# Notebook: an antibody Fv against a Bacteroidota translation initiation factor

## The starting design and how it sat

The target was a translation initiation factor from Bacteroidota, possibly only one domain of it. Such factors help ribosomes begin making protein. The binder was an antibody Fv, a heavy-chain and a light-chain variable domain.

Every structure and every verdict on binding below was computed from a modelled interface, and none was measured. Whether any of these designs really binds is unknown.

Target sequence: MSQQKKTGLSSLGGLVFSTNPDAMKEEPEEEISTPEPREQKLRVILDRKQRAGKIVTLVEGFVGQEEDFQALGKKIKTKCGTGGSAKDAVILIQGDYKQKIAAWLIEWGYSKTKAV

Starting binder sequence: VH: EVQLVESGAEVKKPGASVKVSCKASGYSTMYQYIHWVRQAPGQRLEWMGWINLFSGSTKYSQKFQDRVTITRDTSASTAYMELSSLRSEDTAIYYCARQEYRDLEDRGLKRALGLAYWGQGTLVTVSS VL: QSALTQPASVSGSPGQSITISCTGTSSNIGRNNFVSWFQQHPGKAPKLMLYDVSKRASGVSSRFSGSKSGNTASLTISGLQAEDEADYYCSSSAGKYTKVFGGGTKLTVL

Backbone model:
Amino acid sequence: MSQQKKTGLSSLGGLVFSTNPDAMKEEPEEEISTPEPREQKLRVILDRKQRAGKIVTLVEGFVGQEEDFQALGKKIKTKCGTGGSAKDAVILIQGDYKQKIAAWLIEWGYSKTKAV
Amino acid sequence: EVQLVESGAEVKKPGASVKVSCKASGYSTMYQYIHWVRQAPGQRLEWMGWINLFSGSTKYSQKFQDRVTITRDTSASTAYMELSSLRSEDTAIYYCARQEYRDLEDRGLKRALGLAYWGQGTLVTVSS
Amino acid sequence: QSALTQPASVSGSPGQSITISCTGTSSNIGRNNFVSWFQQHPGKAPKLMLYDVSKRASGVSSRFSGSKSGNTASLTISGLQAEDEADYYCSSSAGKYTKVFGGGTKLTVL
Repeated sequence: MSQQKKTGLSSLGGLVFSTNPDAMKEEPEEEISTPEPREQKLRVILDRKQRAGKIVTLVEGFVGQEEDFQALGKKIKTKCGTGGSAKDAVILIQGDYKQKIAAWLIEWGYSKTKAV
Repeated sequence: EVQLVESGAEVKKPGASVKVSCKASGYSTMYQYIHWVRQAPGQRLEWMGWINLFSGSTKYSQKFQDRVTITRDTSASTAYMELSSLRSEDTAIYYCARQEYRDLEDRGLKRALGLAYWGQGTLVTVSS
Repeated sequence: QSALTQPASVSGSPGQSITISCTGTSSNIGRNNFVSWFQQHPGKAPKLMLYDVSKRASGVSSRFSGSKSGNTASLTISGLQAEDEADYYCSSSAGKYTKVFGGGTKLTVL
């Protein structure tokens, strides 16, 4: 099913974007696939703005299918062994895992990952 | 080059189960959907289901959903199809297959095309 | 899912053109452009010939062409050759990567 209709990309099988997908030339047809890891431009960021001085590590910039985004979030959470979430195209991990997550992402093929 | 290599032929008795493997090799197959398609002798191709090798998500044909289980081993780029409660009608060649992809040149998004890559097929024979 | 309907067999002579039809519903053919065609020789895995109704797979001769009208897709093979003798299957996607196949058509080259 093509896009027109797919504010929030529901007809695209749950594609995940950090911003509006208006850069697409035509409404995507069904069966759009997640970019290969080496084409993803992930950013790993420490965030201290949370209350009580808690530190979280954020992974931003993922593009692709919702199921693949959730799977990446689960992989990172499991590797860290700590709390986290994957929501709204952002993976959140409790604690300071910036350098470790960036290294793991690069090891898993996300070669354009930057720790910011 | 993408290649799909399946496990060898199997002979089973009615009521048993069979598990066929499909190892995907070639460049960057992380977010790939592996399909299973069977063909009884002289019969049509039947789509059985797919698995996303990265997420582990599956989708099954309604005809097979009660007897088929598709799994994967993420560390080996391998999908497995297990068919239970075998009957003589399940004698068939079981193929794994994968779609070709075209770059959309938008943040690396790709569009799936036709099923361009097929395993060599695994003959499963069910006889008493 | 409904299967796609193909004729059981077609035949033609070397040099002629033939057309194989593939009829489905509005949801899997009429409004859907994910139609593919496969060639299968005895004992071999299917080979993708066309995808997206009319696009040729890599290395496929321009003698193979495809079209769609309403709920019917068509594969046309021009300049028939003996090697074209095979079974031909159409397929389409019914959303979320699901697939449905036609019953197959045996092409005989006489």

Residues are numbered sequentially along each chain, so antibody numbers may differ from the usual schemes.

The modelled site was a loop running from target Glu26 to Pro37, rich in glutamates, together with a helical patch around target Glu67, Asp68, Ala71 and Leu72. Heavy-chain CDR-H1 and CDR-H2 covered the helical patch and the Pro37 end of the loop. Heavy-chain Tyr31 packed across target Thr34 to Pro37, while heavy-chain Asn52 hydrogen-bonded to target Glu67 and Asp68. CDR-H3 lay along the middle of the loop, with heavy-chain Leu109 against target Phe17, Ile32, Pro35 and Val63. The light chain held target Glu31, partly through a salt bridge from light-chain Lys99.

Mutations were made one at a time on the parent, meaning the best design so far.

## Heavy-chain Phe54Tyr

Phe54, in CDR-H2, packed on target Asp68, Ala71 and Leu72. The mutation kept the aromatic ring and added a hydroxyl.

The mutant bearing Phe54Tyr was predicted to stick to the target worse than the parent, so the parent stayed. Tyr54 still packed on Asp68 and Ala71 and gained a hydrogen bond to target Tyr110, but its packing on Leu72 was gone. The more polar ring may simply have suited the leucine less well, with the new hydrogen bond failing to compensate.

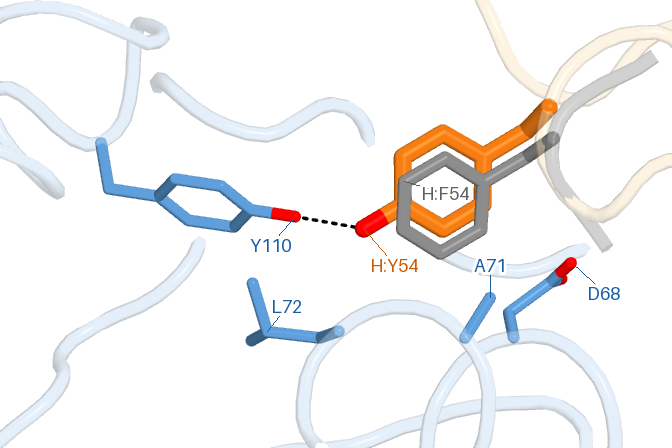
Heavy-chain Phe54Tyr, with the old side chain in gray, the new one in orange and target residues Asp68, Ala71, Leu72 and Tyr110 in blue. Throughout, dashed lines are the polar contacts of just the one model drawn; the text goes by what most predictions agree on, which may be fewer bonds.

## Heavy-chain Asp106Glu

Asp106, in CDR-H3, had no steady contact with the target. Glutamate kept the negative charge on a slightly longer side chain.

In the predictions, Asp106Glu appeared to be neutral, and the parent was kept. Glu106 made no steady target contact either. An unchanged charge at a position that did not engage the target probably left little to alter.

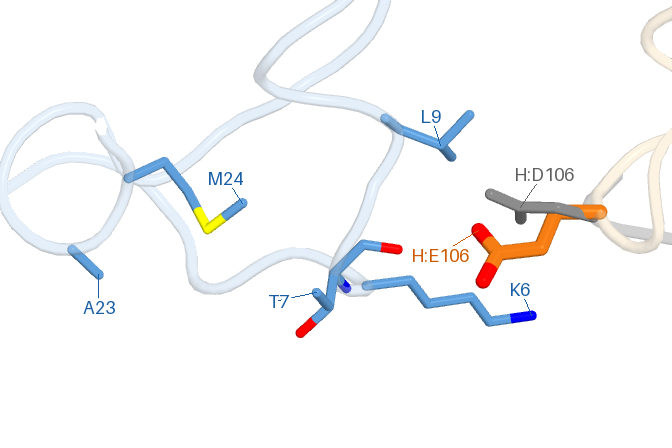
Heavy-chain Asp106Glu, drawn with target residues Lys6, Thr7, Leu9, Ala23 and Met24.

## Heavy-chain Asn52Asp

Asn52, in CDR-H2, hydrogen-bonded to target Glu67 and Asp68. The mutation replaced its neutral amide with a carboxylate of similar size.

Incorporating Asn52Asp was predicted to reduce affinity by a large margin, and the mutant was dropped. The model gave no dependable placement, so no new contacts could be read. A likely reason is repulsion: aspartate would bring a negative charge towards two acidic target residues.

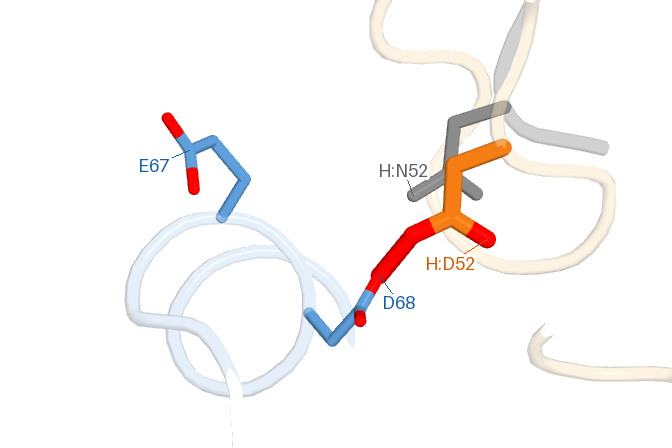
Heavy-chain Asn52Asp, drawn with target residues Glu67 and Asp68.

## Heavy-chain Leu109Lys

Leu109, in CDR-H3, packed on target Phe17, Ile32, Pro35 and Val63, a largely greasy set of neighbours. Lysine put a charged amine at the end of a long chain there.

As far as binding the target went, Leu109Lys was predicted to be strongly detrimental, and the parent stood. The modelled complex was too uncertain to show what Lys109 touched. The probable cause is the loss of a hydrophobic side chain from a hydrophobic setting.

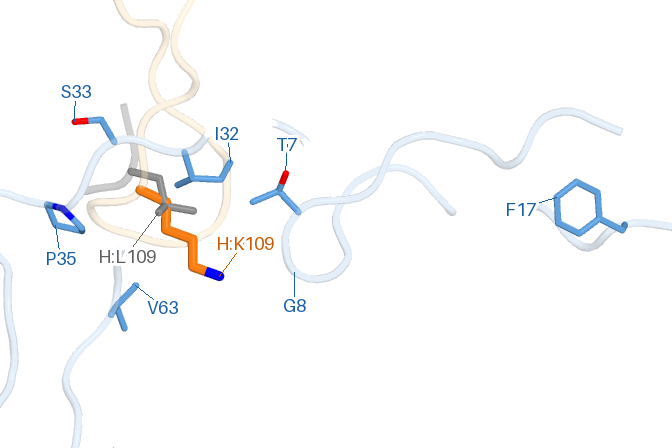
Heavy-chain Leu109Lys, drawn with target residues Thr7, Gly8, Phe17, Ile32, Ser33, Pro35 and Val63.

## Heavy-chain Gly108Lys

Gly108, beside Leu109 in CDR-H3, made only marginal contact with target Pro35 and Glu39. The mutation gave this bare position a long, positively charged side chain, with an acidic target residue nearby.

The computed effect of Gly108Lys on binding was markedly unfavorable, and it was not carried forward. No trustworthy arrangement emerged for the mutant. The slight contacts of glycine do not explain so large a loss; lysine's extra bulk is one possible cause.

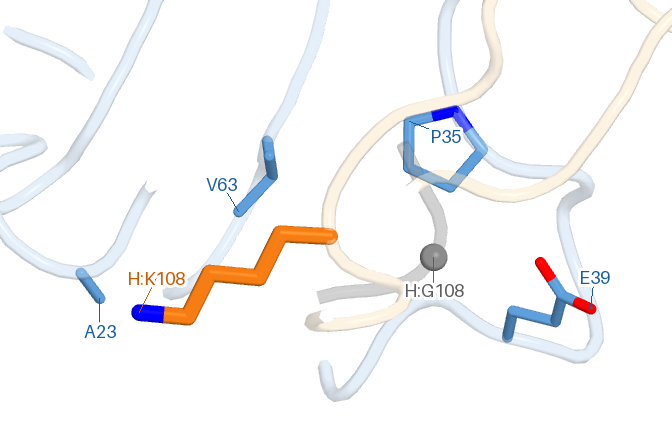
Heavy-chain Gly108Lys, laid onto the earlier design's pose and drawn with target residues Ala23, Pro35, Glu39 and Val63.

## Heavy-chain Asn52His

This mutation returned to Asn52 and its hydrogen bonds to target Glu67 and Asp68. Histidine is also polar, but it carries a larger ring and is not negatively charged as aspartate is.

The model output for Asn52His was severely impaired binding to the target, so Asn52 remained in the parent. Again the interface could not be placed reliably. Since aspartate and histidine both fared badly, negative charge cannot be the whole story; asparagine's combination of small size and neutral polarity may be what fits.

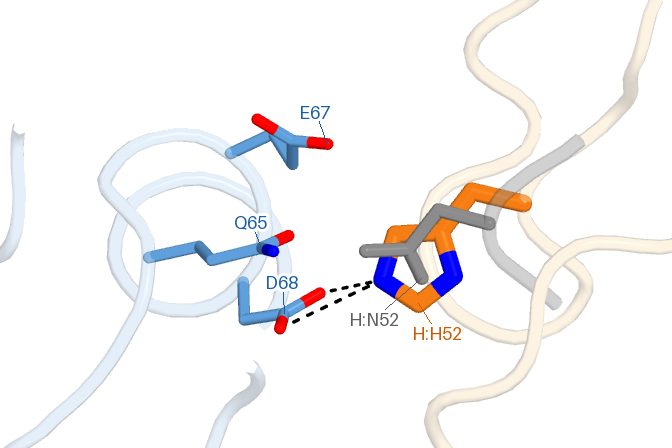
Heavy-chain Asn52His, drawn with target residues Gln65, Glu67 and Asp68.

## Heavy-chain Tyr31Arg

Tyr31, in CDR-H1, packed on target Thr34, Pro35, Glu36, Pro37 and Asp68 and hydrogen-bonded to target Tyr110. Arginine offered a positive charge near two acids but gave up the aromatic ring.

The mutant bearing Tyr31Arg was expected to stick to the target far worse than the parent, which was retained. Its predicted pose was not secure enough to assign contacts. The aromatic ring's packing, including that against the two prolines, was probably worth more than a possible attraction to the acids.

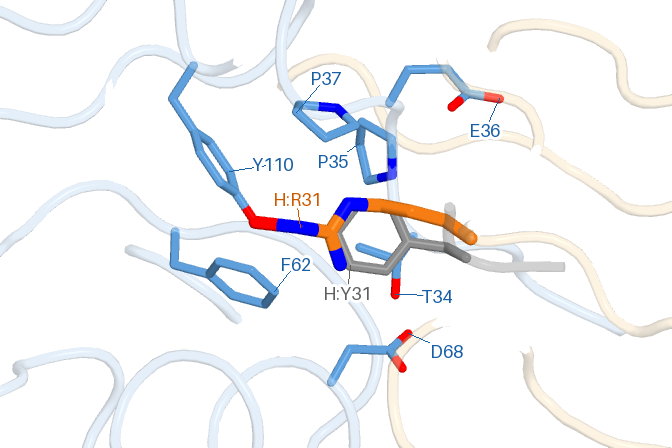
Heavy-chain Tyr31Arg, drawn with target residues Thr34, Pro35, Glu36, Pro37, Phe62, Asp68 and Tyr110.

## Heavy-chain Gln99Lys

Gln99, in CDR-H3, hydrogen-bonded to target Glu31. On charge alone, lysine might look like a good partner for that glutamate.

By the modelled ranking, Gln99Lys appeared to compromise binding badly, and the parent was unchanged. No believable contact with Glu31, or with anything else, could be assigned to Lys99 of the heavy chain. The contacts do not explain the size of the loss; an opposite charge nearby was evidently not sufficient in the model.

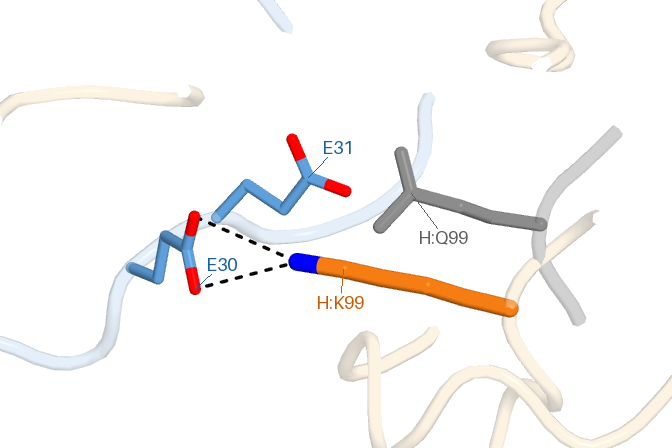
Heavy-chain Gln99Lys, drawn with target residues Glu30 and Glu31.

## Heavy-chain Tyr31Lys

Here Tyr31, with its packing on target Thr34 to Pro37 and Asp68 and its hydrogen bond to target Tyr110, was replaced by lysine. Like arginine, lysine is long and positive, without an aromatic ring.

Incorporating Tyr31Lys was predicted to reduce affinity, once more by a wide margin, and the mutant was set aside. The model found no firm pose from which to read Lys31's contacts. The result fits the same inference as Tyr31Arg: positive charge did not replace the tyrosine's aromatic packing.

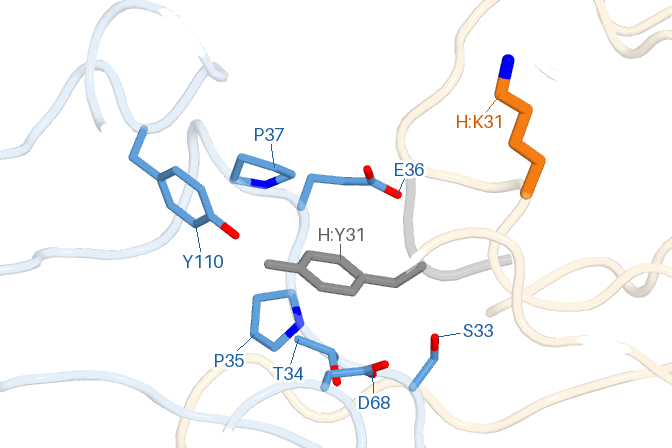
Heavy-chain Tyr31Lys, laid onto the earlier design's pose and drawn with target residues Ser33, Thr34, Pro35, Glu36, Pro37, Asp68 and Tyr110.

## Heavy-chain Ser55Tyr

Ser55, in CDR-H2, packed on target Glu67. The mutation exchanged a very small polar side chain for a large aromatic one that retained a hydroxyl.

As far as binding the target went, Ser55Tyr was predicted to be beneficial, and this mutant became the new parent. Tyr55 packed on target Thr34, Phe62 and Asp68. The binder also shifted: heavy-chain Tyr33 gained packing on Ser33 and hydrogen bonds to Thr34 and Asp68, while heavy-chain Met30 lost Pro37 and Tyr31 lost Thr34 and Pro35. The larger ring probably helped by covering more of the target, though the shift means its own contacts may not account for the whole gain.

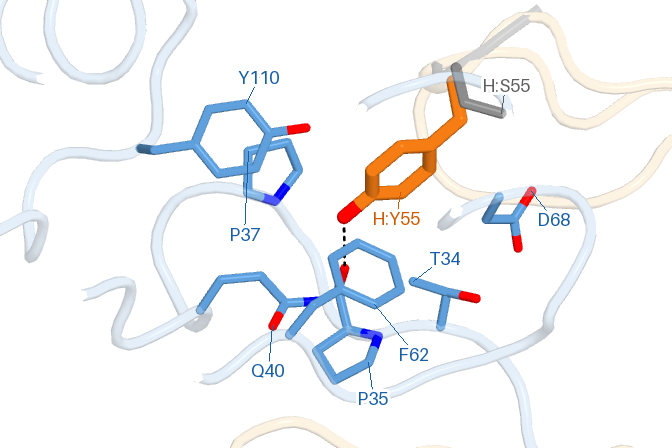
Heavy-chain Ser55Tyr, with the old binder laid onto the new pose and target residues Thr34, Pro35, Pro37, Gln40, Phe62, Asp68 and Tyr110 drawn.

## Heavy-chain Asp103Tyr

Asp103, in CDR-H3, made no steady target contact. Tyrosine removed its negative charge and supplied a large aromatic side chain.

The computed effect of Asp103Tyr on binding was favorable, so it joined Ser55Tyr in the parent. Tyr103 itself only grazed target Glu36. Elsewhere, heavy-chain Lys110 gained packing on Ser33 and Pro35, whereas Leu109 lost Pro35 and light-chain Tyr97 lost its packing on Ile32 and its hydrogen bond to that residue's backbone. Removing a negative charge near an acidic loop may have helped, but the direct contact is too slight to settle the matter.

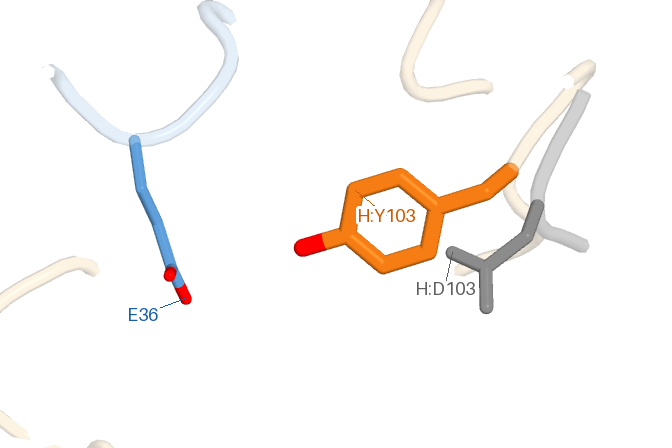
Heavy-chain Asp103Tyr, drawn with target residue Glu36.

## Light-chain Tyr97Asn

In this parent, light-chain Tyr97, in CDR-L3, packed on target Glu31, Ser33 and Gln65 and hydrogen-bonded to Ser33. Asparagine was smaller and polar, with no ring.

The model output for Tyr97Asn was essentially unaltered binding to the target, and the parent was kept. Asn97 packed on Gln65 and hydrogen-bonded to it, losing the other contacts. Heavy-chain Gln99 gained a hydrogen bond to Glu31, and heavy-chain Lys110 gained packing on Thr34. These new contacts may have offset the loss of the ring.

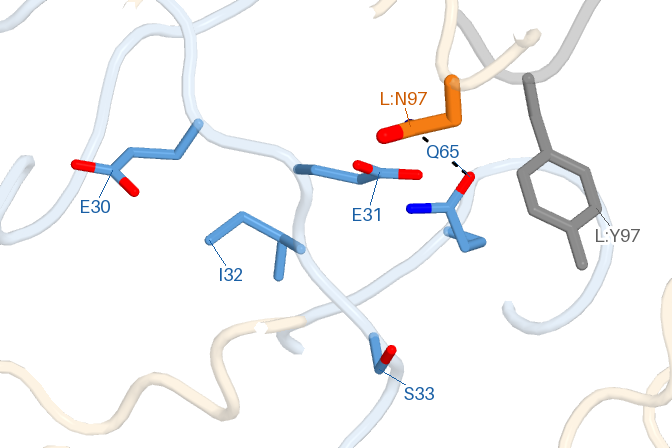
Light-chain Tyr97Asn, drawn with target residues Glu30, Glu31, Ile32, Ser33 and Gln65.

## Heavy-chain Tyr101Phe

Tyr101, in CDR-H3, packed on target Ser33. Phenylalanine preserved the ring and removed only the hydroxyl.

The mutant bearing Tyr101Phe was predicted to stick to the target worse than the parent, so Tyr101 stayed. Phe101 still packed on Ser33. Heavy-chain Tyr55 gained packing on Pro37 and hydrogen bonds to Gln40 and the backbone of Pro35, but lost Ala71; heavy-chain Tyr33 lost its packing on Gln65 and its hydrogen bond to the backbone of Thr34. The residue's own contact does not explain the decline, though losing a polar hydroxyl may have mattered indirectly.

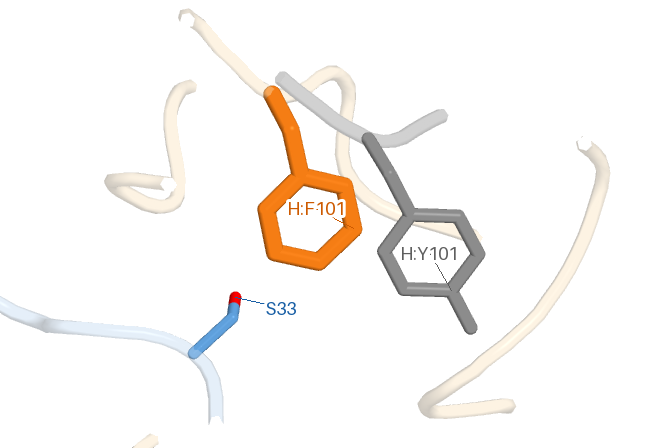
Heavy-chain Tyr101Phe, drawn with target residue Ser33.

## Heavy-chain Leu109Pro

Leu109 now packed on target Ile32 alone. Proline was still nonpolar, but smaller and more rigid.

By the modelled ranking, Leu109Pro appeared to compromise binding, and it was not adopted. Pro109 made only faint contact with Ile32 and Pro35. Heavy-chain Lys110 gained a salt bridge with Glu36 but lost its packing on Ser33 and Pro35, and heavy-chain Asn52 lost its hydrogen bond to Asp68. As with Leu109Lys, the loss of leucine's hydrophobic packing is a plausible contributor.

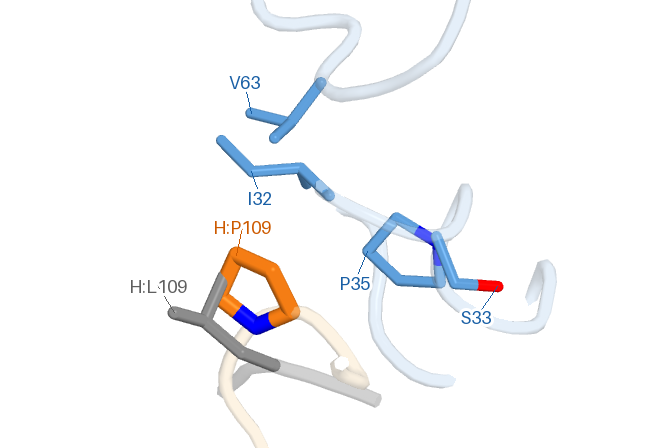
Heavy-chain Leu109Pro, drawn with target residues Ile32, Ser33, Pro35 and Val63.

## Heavy-chain Tyr33Leu

Tyr33, in CDR-H1, packed on target Ser33 and Gln65 and hydrogen-bonded to Thr34, including its backbone, and to Asp68. Leucine remained hydrophobic but lacked both the ring and the hydroxyl.

Incorporating Tyr33Leu was predicted to reduce affinity greatly, and the parent held. Leu33 made little more than glancing contact with Gln65, and the pose shifted. Light-chain Tyr97 gained a hydrogen bond to the backbone of Ile32, but heavy-chain Asn52 lost its contacts with Asp68 and heavy-chain Tyr55 lost Ala71. Leucine's side chain cannot hydrogen-bond, which probably explains part of the loss.

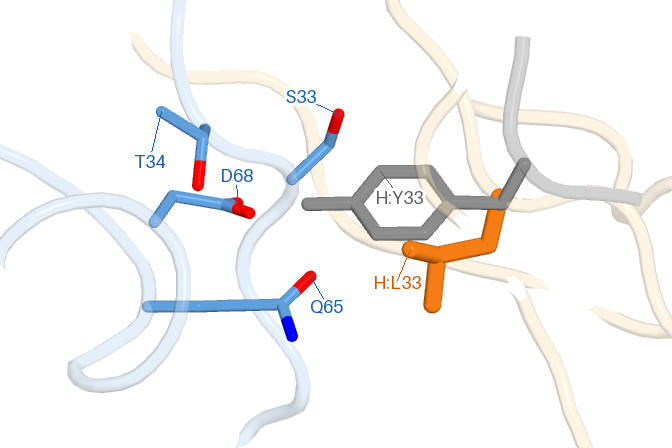
Heavy-chain Tyr33Leu, drawn with target residues Ser33, Thr34, Gln65 and Asp68.

## The best design

The overall best was the parent carrying heavy-chain Ser55Tyr and Asp103Tyr. It was predicted to bind far better than the starting design, with a confidently modelled interface.

Final binder sequence: VH: EVQLVESGAEVKKPGASVKVSCKASGYSTMYQYIHWVRQAPGQRLEWMGWINLFYGSTKYSQKFQDRVTITRDTSASTAYMELSSLRSEDTAIYYCARQEYRYLEDRGLKRALGLAYWGQGTLVTVSS VL: QSALTQPASVSGSPGQSITISCTGTSSNIGRNNFVSWFQQHPGKAPKLMLYDVSKRASGVSSRFSGSKSGNTASLTISGLQAEDEADYYCSSSAGKYTKVFGGGTKLTVL

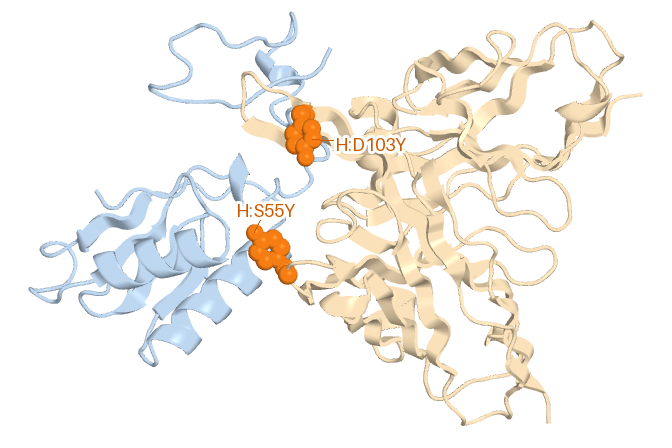
The whole final complex, with the target in pale blue, the binder in pale orange and the side chains that differ from the start as orange spheres.

## What this target wants from a binder

The predictions favor a heavy chain that lays tyrosines across the target's acidic loop and neighbouring helical patch. Positions 31 and 33 in CDR-H1 appear to need theirs: arginine and lysine failed at 31, and leucine failed at 33. Tyrosine at 55 is favored over serine, and in the final model it packed on Thr34, Phe62, Asp68 and Ala71 and hydrogen-bonded to Tyr110. Aromatic residues are not interchangeable, however. Position 54 favored phenylalanine over tyrosine, and position 101 favored tyrosine over phenylalanine.

Position 52 favors asparagine, small, polar and neutral, over aspartate or histidine. Position 109 favors leucine over lysine or proline, consistent with a need for hydrophobic packing. Tyrosine at 103 is favored over aspartate, for reasons that remain uncertain. Light-chain position 97 seems more forgiving, accepting tyrosine or asparagine.

The target's many acids invite positive charge, and the final model did include salt bridges from heavy-chain Lys59, Arg107 and Arg111 and light-chain Arg31 and Lys99. Those residues were never varied, so their worth is untested. New lysines at heavy-chain positions 31, 99, 108 and 109 were all predicted to be costly. The predictions therefore favor keeping the packing and neutral hydrogen bonds intact, rather than adding positive charge wherever an acid lies nearby, and avoiding negative charge at position 52, which faces Glu67 and Asp68.